The binder covers a mostly helical surface of ComFB, a late competence development protein from Gallaecimonas. The patch brings together a helix near the N-terminus with a loop and helical segments from the middle of the chain, and it mixes aliphatic and aromatic side chains with aspartates and arginines.

Target sequence: MHLSDEIHNLVERLLLDELNQSPPDLPSEEWADLCCLVLNKVQPRYVRHDVDALYYMGDGDWDNLRRQIKAAIKESLDFLTSEGARH

Starting design, a 94-residue minibinder: SPRRYRIDLDAMGEGRFDALLNNIAYLKRLDPDLLPRMVEEGNLIFESDDPELVSFMERMVRKLREIDSEEEMEDLKRAGRRVFRRHLEKKRRQ

The predicted pose of the binder on its target:
Amino acid sequence: MHLSDEIHNLVERLLLDELNQSPPDLPSEEWADLCCLVLNKVQPRYVRHDVDALYYMGDGDWDNLRRQIKAAIKESLDFLTSEGARH
Amino acid sequence: SPRRYRIDLDAMGEGRFDALLNNIAYLKRLDPDLLPRMVEEGNLIFESDDPELVSFMERMVRKLREIDSEEEMEDLKRAGRRVFRRHLEKKRRQ
């Protein structure tokens, strides 16, 4: 059994959805660095299947999670474009 | 492994049903084919003593592939809330 084939992080899905709608001002080769920073800042939401959200996501949960992801993107972009990221 | 999802609509109040509609809308946004395929395959089943409610839910989910705007999705959610209120009224009269 390959774990990456069996469980999924909804935060990763939502992050990709957000980046596709609002592409960051970064070279494409830096997108992986951005995603790592964001995924380490936002509490993961592991599910076996995306459809599990039918049972488990409550009112406002999606919007709240999207707000956290947007904030993490902004913080991570600030980090990547600052002198701190270059060291 | 195949997994069947049974959604007992008769166990829900208005708040939980509204959350179900919002979850359906968000899952459609992530993958518009997911829920329609599951209904077509018999892996997502809506259960209720009210056949009008079951019929609405199945039609709504099957239409998700054809919905291109958030306005259309909001219209469907409003329709679902109306059908659910009628369902609750029918239960009170029994």

All structures and binding outcomes described here come from computation, and none has been measured. The starting design, which cannot be placed on the target with confidence, serves as the first lead. Each variant is built on the current lead and compared with it.

## Variant 1: M38L

M38L, in binder helix 2, is predicted to leave the stability of the complex about the same. The leucine rests against target V51, but the start has no reliable pose to show what methionine does there. The substitution is set aside.

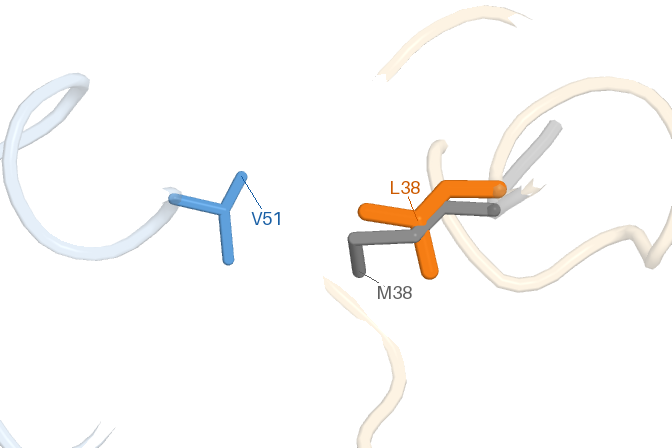
M38L beside target V51, with the old side chain in gray, the new one in orange and target residues in blue. In every panel, a dashed line is a polar contact in that particular model; the text follows the consensus of the predictions, so the two can differ.

## Variant 2: R16E

Reversing a charge in helix 1 with R16E makes no appreciable difference to predicted stability. The glutamate finds no lasting partner on the target, and the starting design remains the lead.

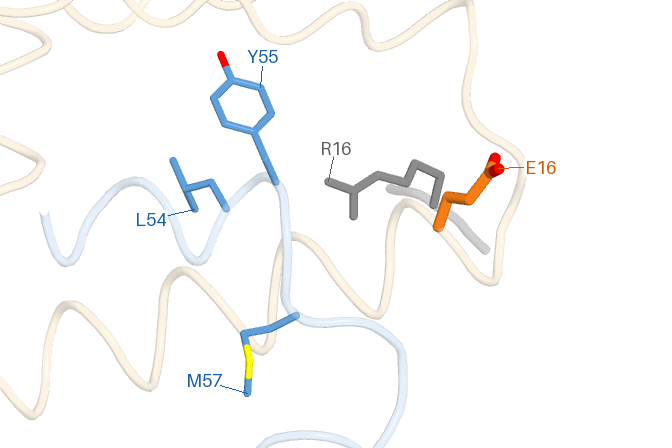
R16E with target L54, Y55 and M57.

## Variant 3: I7T

I7T, in strand 1, is predicted to stabilize the complex. The threonine lies against target Y55 and hydrogen bonds to it. Threonine keeps isoleucine's branched shape while adding a hydroxyl, which may explain the gain, although the isoleucine's own contacts are unknown. This variant becomes the current lead.

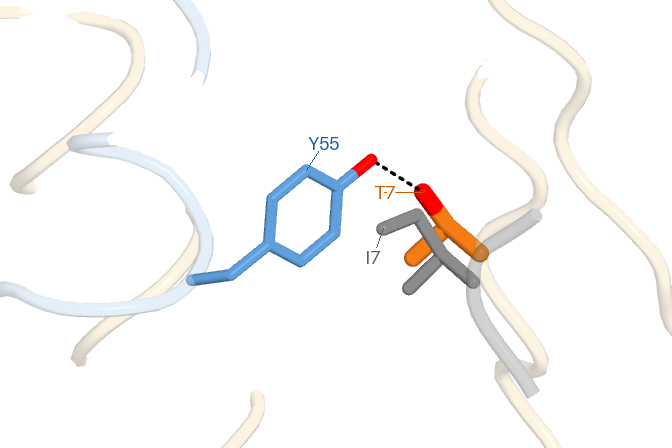
I7T next to target Y55.

## Variant 4: I24L, L27H, R29N

Together, I24L, L27H and R29N in helix 1 are predicted to destabilize the complex severely, leaving no dependable pose. In the lead, binder I24 only grazes target L54, binder L27 sits against target D50, A53 and L54, and binder R29 forms a salt bridge with target D17 and a hydrogen bond to Q21. A polar ring at position 27 and the lost charge at 29 are both plausible causes, but their effects cannot be separated.

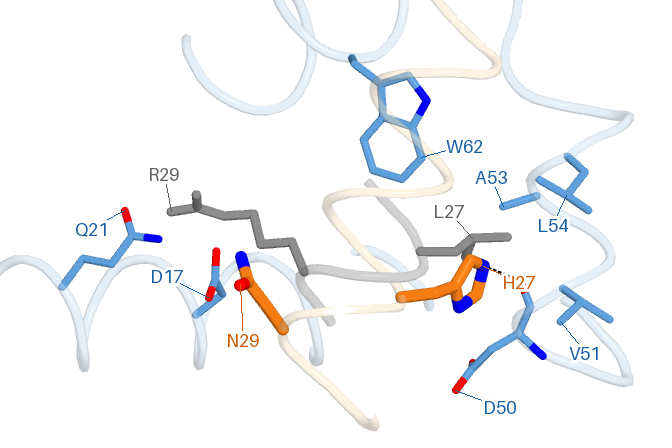
L27H and R29N with target D17, Q21, D50, A53 and L54.

## Variant 5: N23I

A large predicted stabilization follows from N23I in helix 1. The asparagine hydrogen bonds to target W62 and to the backbone of A53, L54 and M57. Isoleucine trades those bonds for nonpolar contact with the same residues, suggesting that this pocket is better served by hydrophobic bulk than by an amide that must shed water to enter.

The pose also shifts. Binder M12 and L20 reach target M57, and binder Y26 gains target L10 while leaving R66. Binder L27 loses target A53, and binder T7 gives up its hydrogen bond to target Y55. The current lead now carries I7T and N23I.

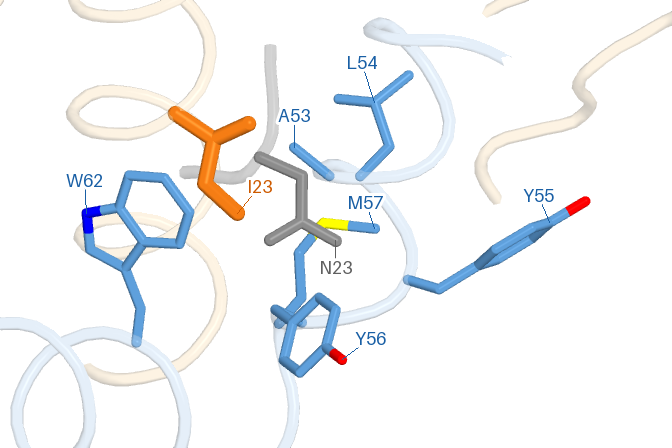
N23I among target A53, L54, M57 and W62.

## Variant 6: I23Y

Enlarging the same position with I23Y is predicted to destabilize the complex strongly. Tyrosine keeps target A53, L54 and W62, reaches L10 and hydrogen bonds to the D50 backbone, but loses M57. Binder M12 and L20 also come away from target M57, and binder Y26 from target L10. The ring is probably too large to preserve the surrounding fit, and new hydrogen bonds from binder T7 and R16 do not compensate.

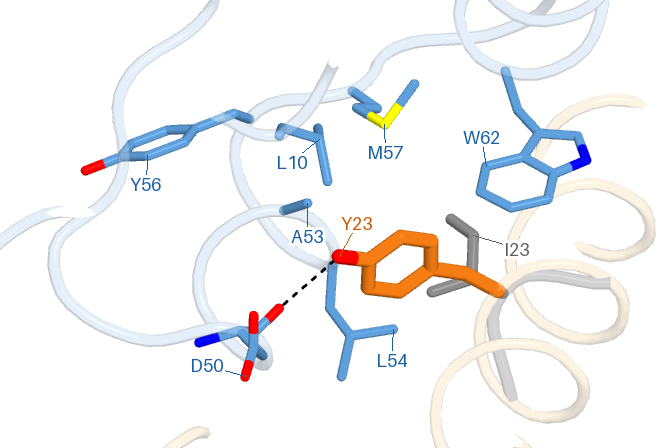
I23Y with target L10, D50, A53, L54, M57 and W62.

## Variant 7: R3E, I23N, Y26K

Combining R3E in the N-terminal loop with I23N and Y26K in helix 1 greatly destabilizes the modelled complex. Binder position 3 exchanges contact with target H49 and a salt bridge to D52 for a bridge to target R48. Binder N23 recovers its hydrogen bonds, the pose shifts, and binder M12 and L20 lose target M57. Where binder Y26 spans target L10, R13, L14, D17, A53 and W62, lysine retains only W62. Undoing N23I and removing the ring probably both contribute, though neither is isolated here.

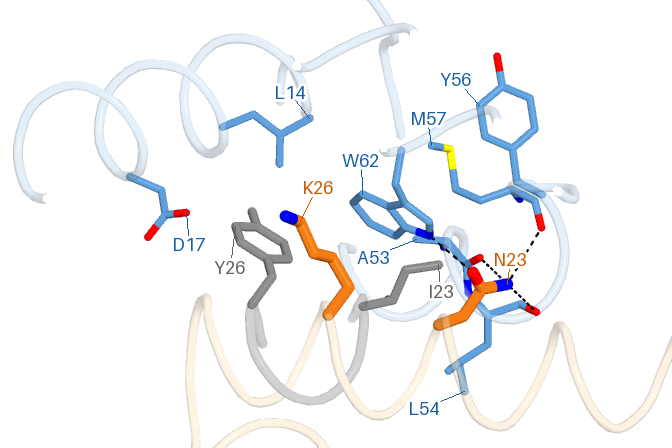
I23N and Y26K with target L14, D17, A53, L54, M57 and W62.

## Variant 8: A19W, L27M, R29N

The helix 1 substitutions A19W, L27M and R29N are predicted to destabilize the complex sharply, and the binder's placement becomes uncertain. In the lead, binder A19 just brushes target M57, and binder L27 meets target D50, V51 and L54. Tryptophan may lack room, methionine may fit less snugly, and asparagine cannot keep the salt bridge to target D17. Any of these could be responsible.

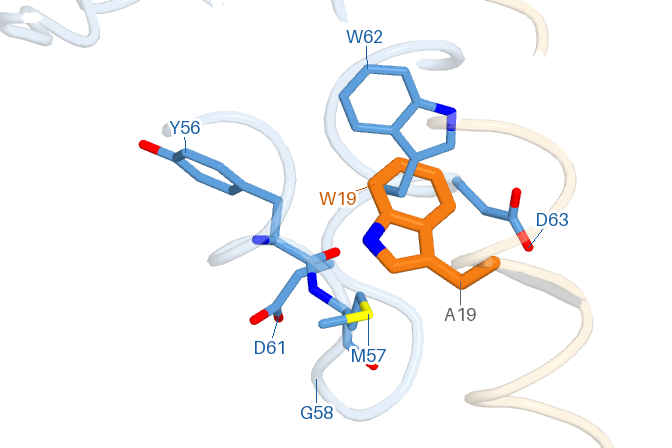
A19W, laid onto the lead's pose, near target M57, G58, W62 and D63.

## Variant 9: R29H

R29H alone is enough for a large predicted destabilization, again without a reliable pose. The arginine pairs with target D17 and leans on Q21, despite the nearby positive charge of target R66. Histidine is shorter and mostly neutral, so it probably cannot sustain that pairing. This makes R29N a reasonable suspect in the earlier combinations.

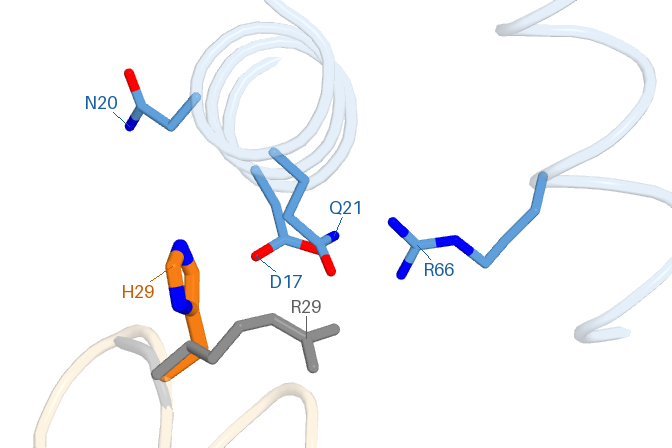
R29H, overlaid on the lead's pose, with target D17, N20, Q21 and R66.

## Variant 10: Y26W, R29K, E70K

With Y26W and R29K in helix 1 and E70K in helix 4, the complex is predicted to be much less stable. Tryptophan keeps target L10, R13, L14 and W62 but loses D17 and A53, and binder position 70 loses its faint contact with target Q21. Binder K29 still forms the salt bridge to target D17, though it no longer lies against Q21. Keeping that charge pair is evidently not enough in this combination.

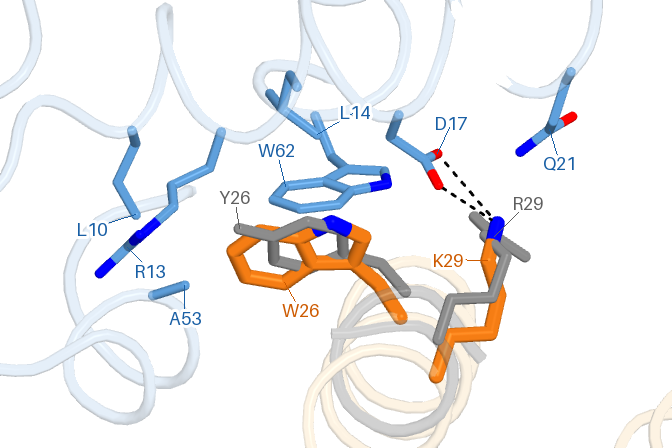
Y26W and R29K with target L10, R13, L14, D17, Q21 and W62.

## Variant 11: R29K, L44A, E70A

R29K, joined by L44A in strand 2 and E70A, is predicted to destabilize the complex heavily, and no trustworthy pose emerges. In the lead, binder L44 and E70 only skim target L54 and Q21, respectively. The recurrence of R29K hints that arginine's reach or flat guanidinium group matters, but trimming L44 could also disturb the binder's own fold.

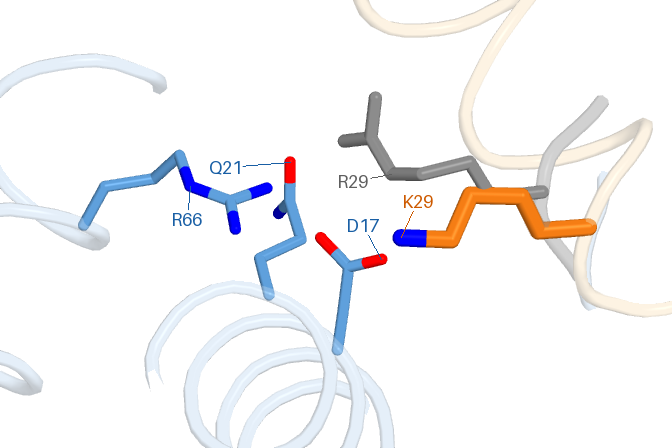
R29K, superimposed on the lead's pose, with target D17, Q21 and R66.

## Variant 12: L20K

L20K in helix 1 is predicted to destabilize the complex. Leucine contacts target M57, whereas lysine lies along target L54 and hydrogen bonds to its backbone. Binder M12 also loses target M57, binder L34 loses target V51, and the salt bridge from binder R3 to target D52 breaks. Polar links form from binder T7 to target Y55 and from binder R16 to target D59, but they appear to be a poor exchange. Leucine stays.

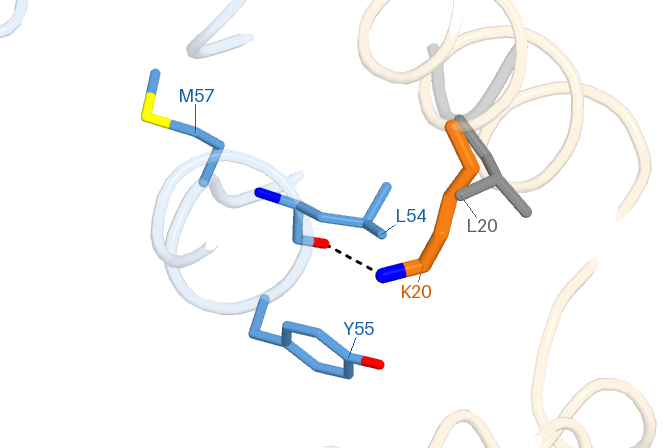
L20K beside target L54, Y55 and M57.

## Variant 13: Y26F

Removing a hydroxyl with Y26F leaves predicted stability essentially unchanged. Phenylalanine loses target A53 but keeps L10, R13, L14, D17 and W62, while binder L30 picks up target R13. The ring therefore seems to do the work at this position. The current lead keeps its tyrosine.

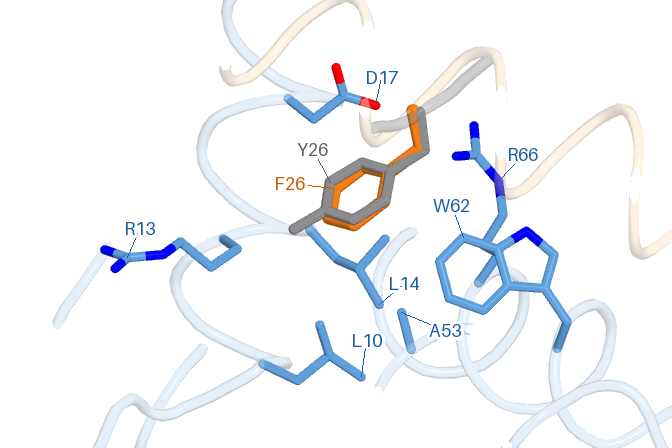
Y26F against target L10, R13, L14, D17, A53 and W62.

## Variant 14: R16E, M38L, D68E

R16E in helix 1, M38L in helix 2 and D68E in a loop are together predicted to stabilize the complex. Binder position 16 stays at the fringe of target M57 and G58 and drops its slight contact with D59. Leucine meets target V51 as methionine does, and neither residue at position 68 engages the target consistently.

Elsewhere, binder A19 settles against target M57 and binder L35 against target V51, which may account for the gain. R16E and M38L were each neutral in the starting design, and the contacts do not reveal which substitution matters here. All three pass into the current lead.

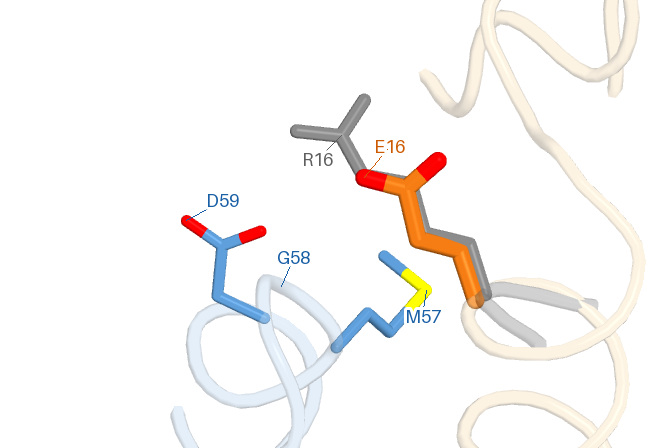
R16E near target M57, G58 and D59.

## Variant 15: L30W

A large predicted destabilization comes with L30W in helix 1, and the binder can no longer be placed reliably. The leucine rests against target D50. A bulky indole may not fit in that space, though there is no pose to confirm a clash.

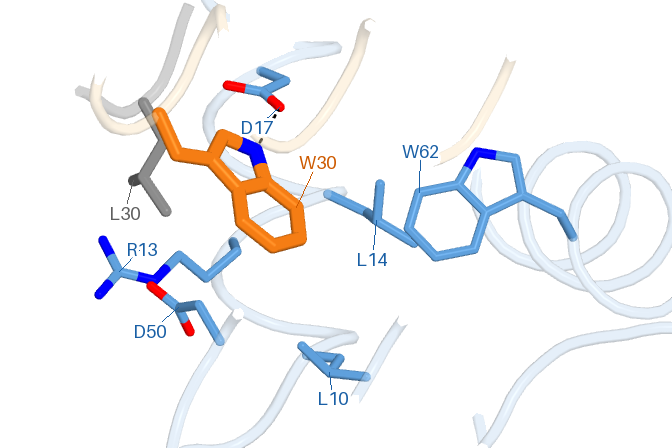
L30W with target L10, R13, L14, D17, D50 and W62.

## Variant 16: I23V

I23V, which removes a single carbon, is predicted to destabilize the complex. Valine holds target A53, L54 and W62 but falls short of M57, suggesting an underfilled pocket. Binder E16 also comes close to the like charge of target D59. Isoleucine is retained.

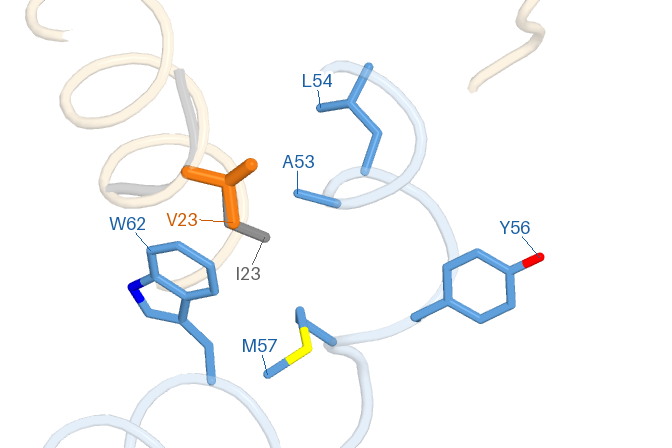
I23V among target A53, L54, M57 and W62.

## What ComFB wants from a binder

The best design is variant 14, which carries I7T, R16E, N23I, M38L and D68E. It has a confidently modelled interface and is predicted to form a far more stable complex than the start.

Final sequence: SPRRYRTDLDAMGEGEFDALLNIIAYLKRLDPDLLPRLVEEGNLIFESDDPELVSFMERMVRKLREIESEEEMEDLKRAGRRVFRRHLEKKRRQ

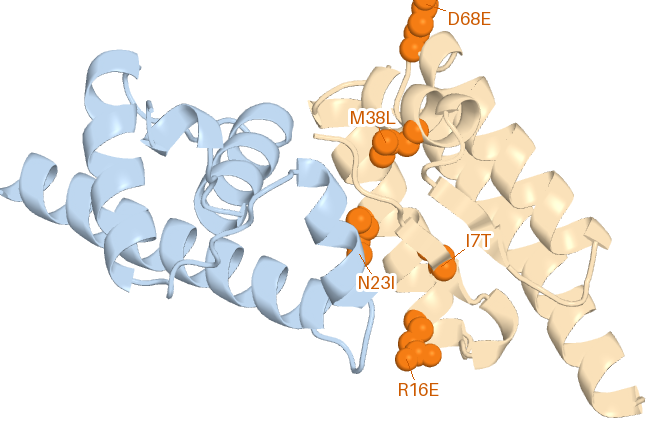
The final complex, with the target in pale blue, the binder in pale orange and the side chains that differ from the start as orange spheres.

The predictions favor a closely fitted, largely hydrophobic face on binder helix 1. Position 23 does best with isoleucine, set against target A53, L54, M57 and W62, and fares worse with the smaller valine, the larger tyrosine or the polar asparagine. Position 26 accepts tyrosine or phenylalanine across target L10, L14, D17 and W62. Position 29 favors arginine beside target D17 and Q21: every variant replacing it fares far worse, although only histidine was tested alone.

Around this core, the favored design surrounds target M57 with binder T7, M12, A19 and L20. Binder leucines 27 and 30 cover target D50, and leucines 34, 35 and 38 gather at target V51. Binder R3 and Y5 supply polar partners for target D52. Several of these roles rest on modelled contacts alone.

The predictions argue against lysine at position 20, tryptophan at 30 and, more generally, giving up nonpolar contact with target M57 to gain hydrogen bonds. Even the bond from binder T7 to target Y55, which accompanies an early gain, returns only in poorer variants. Preserving the hydrophobic fit and the arginine at position 29 is expected to matter more than adding polar contacts.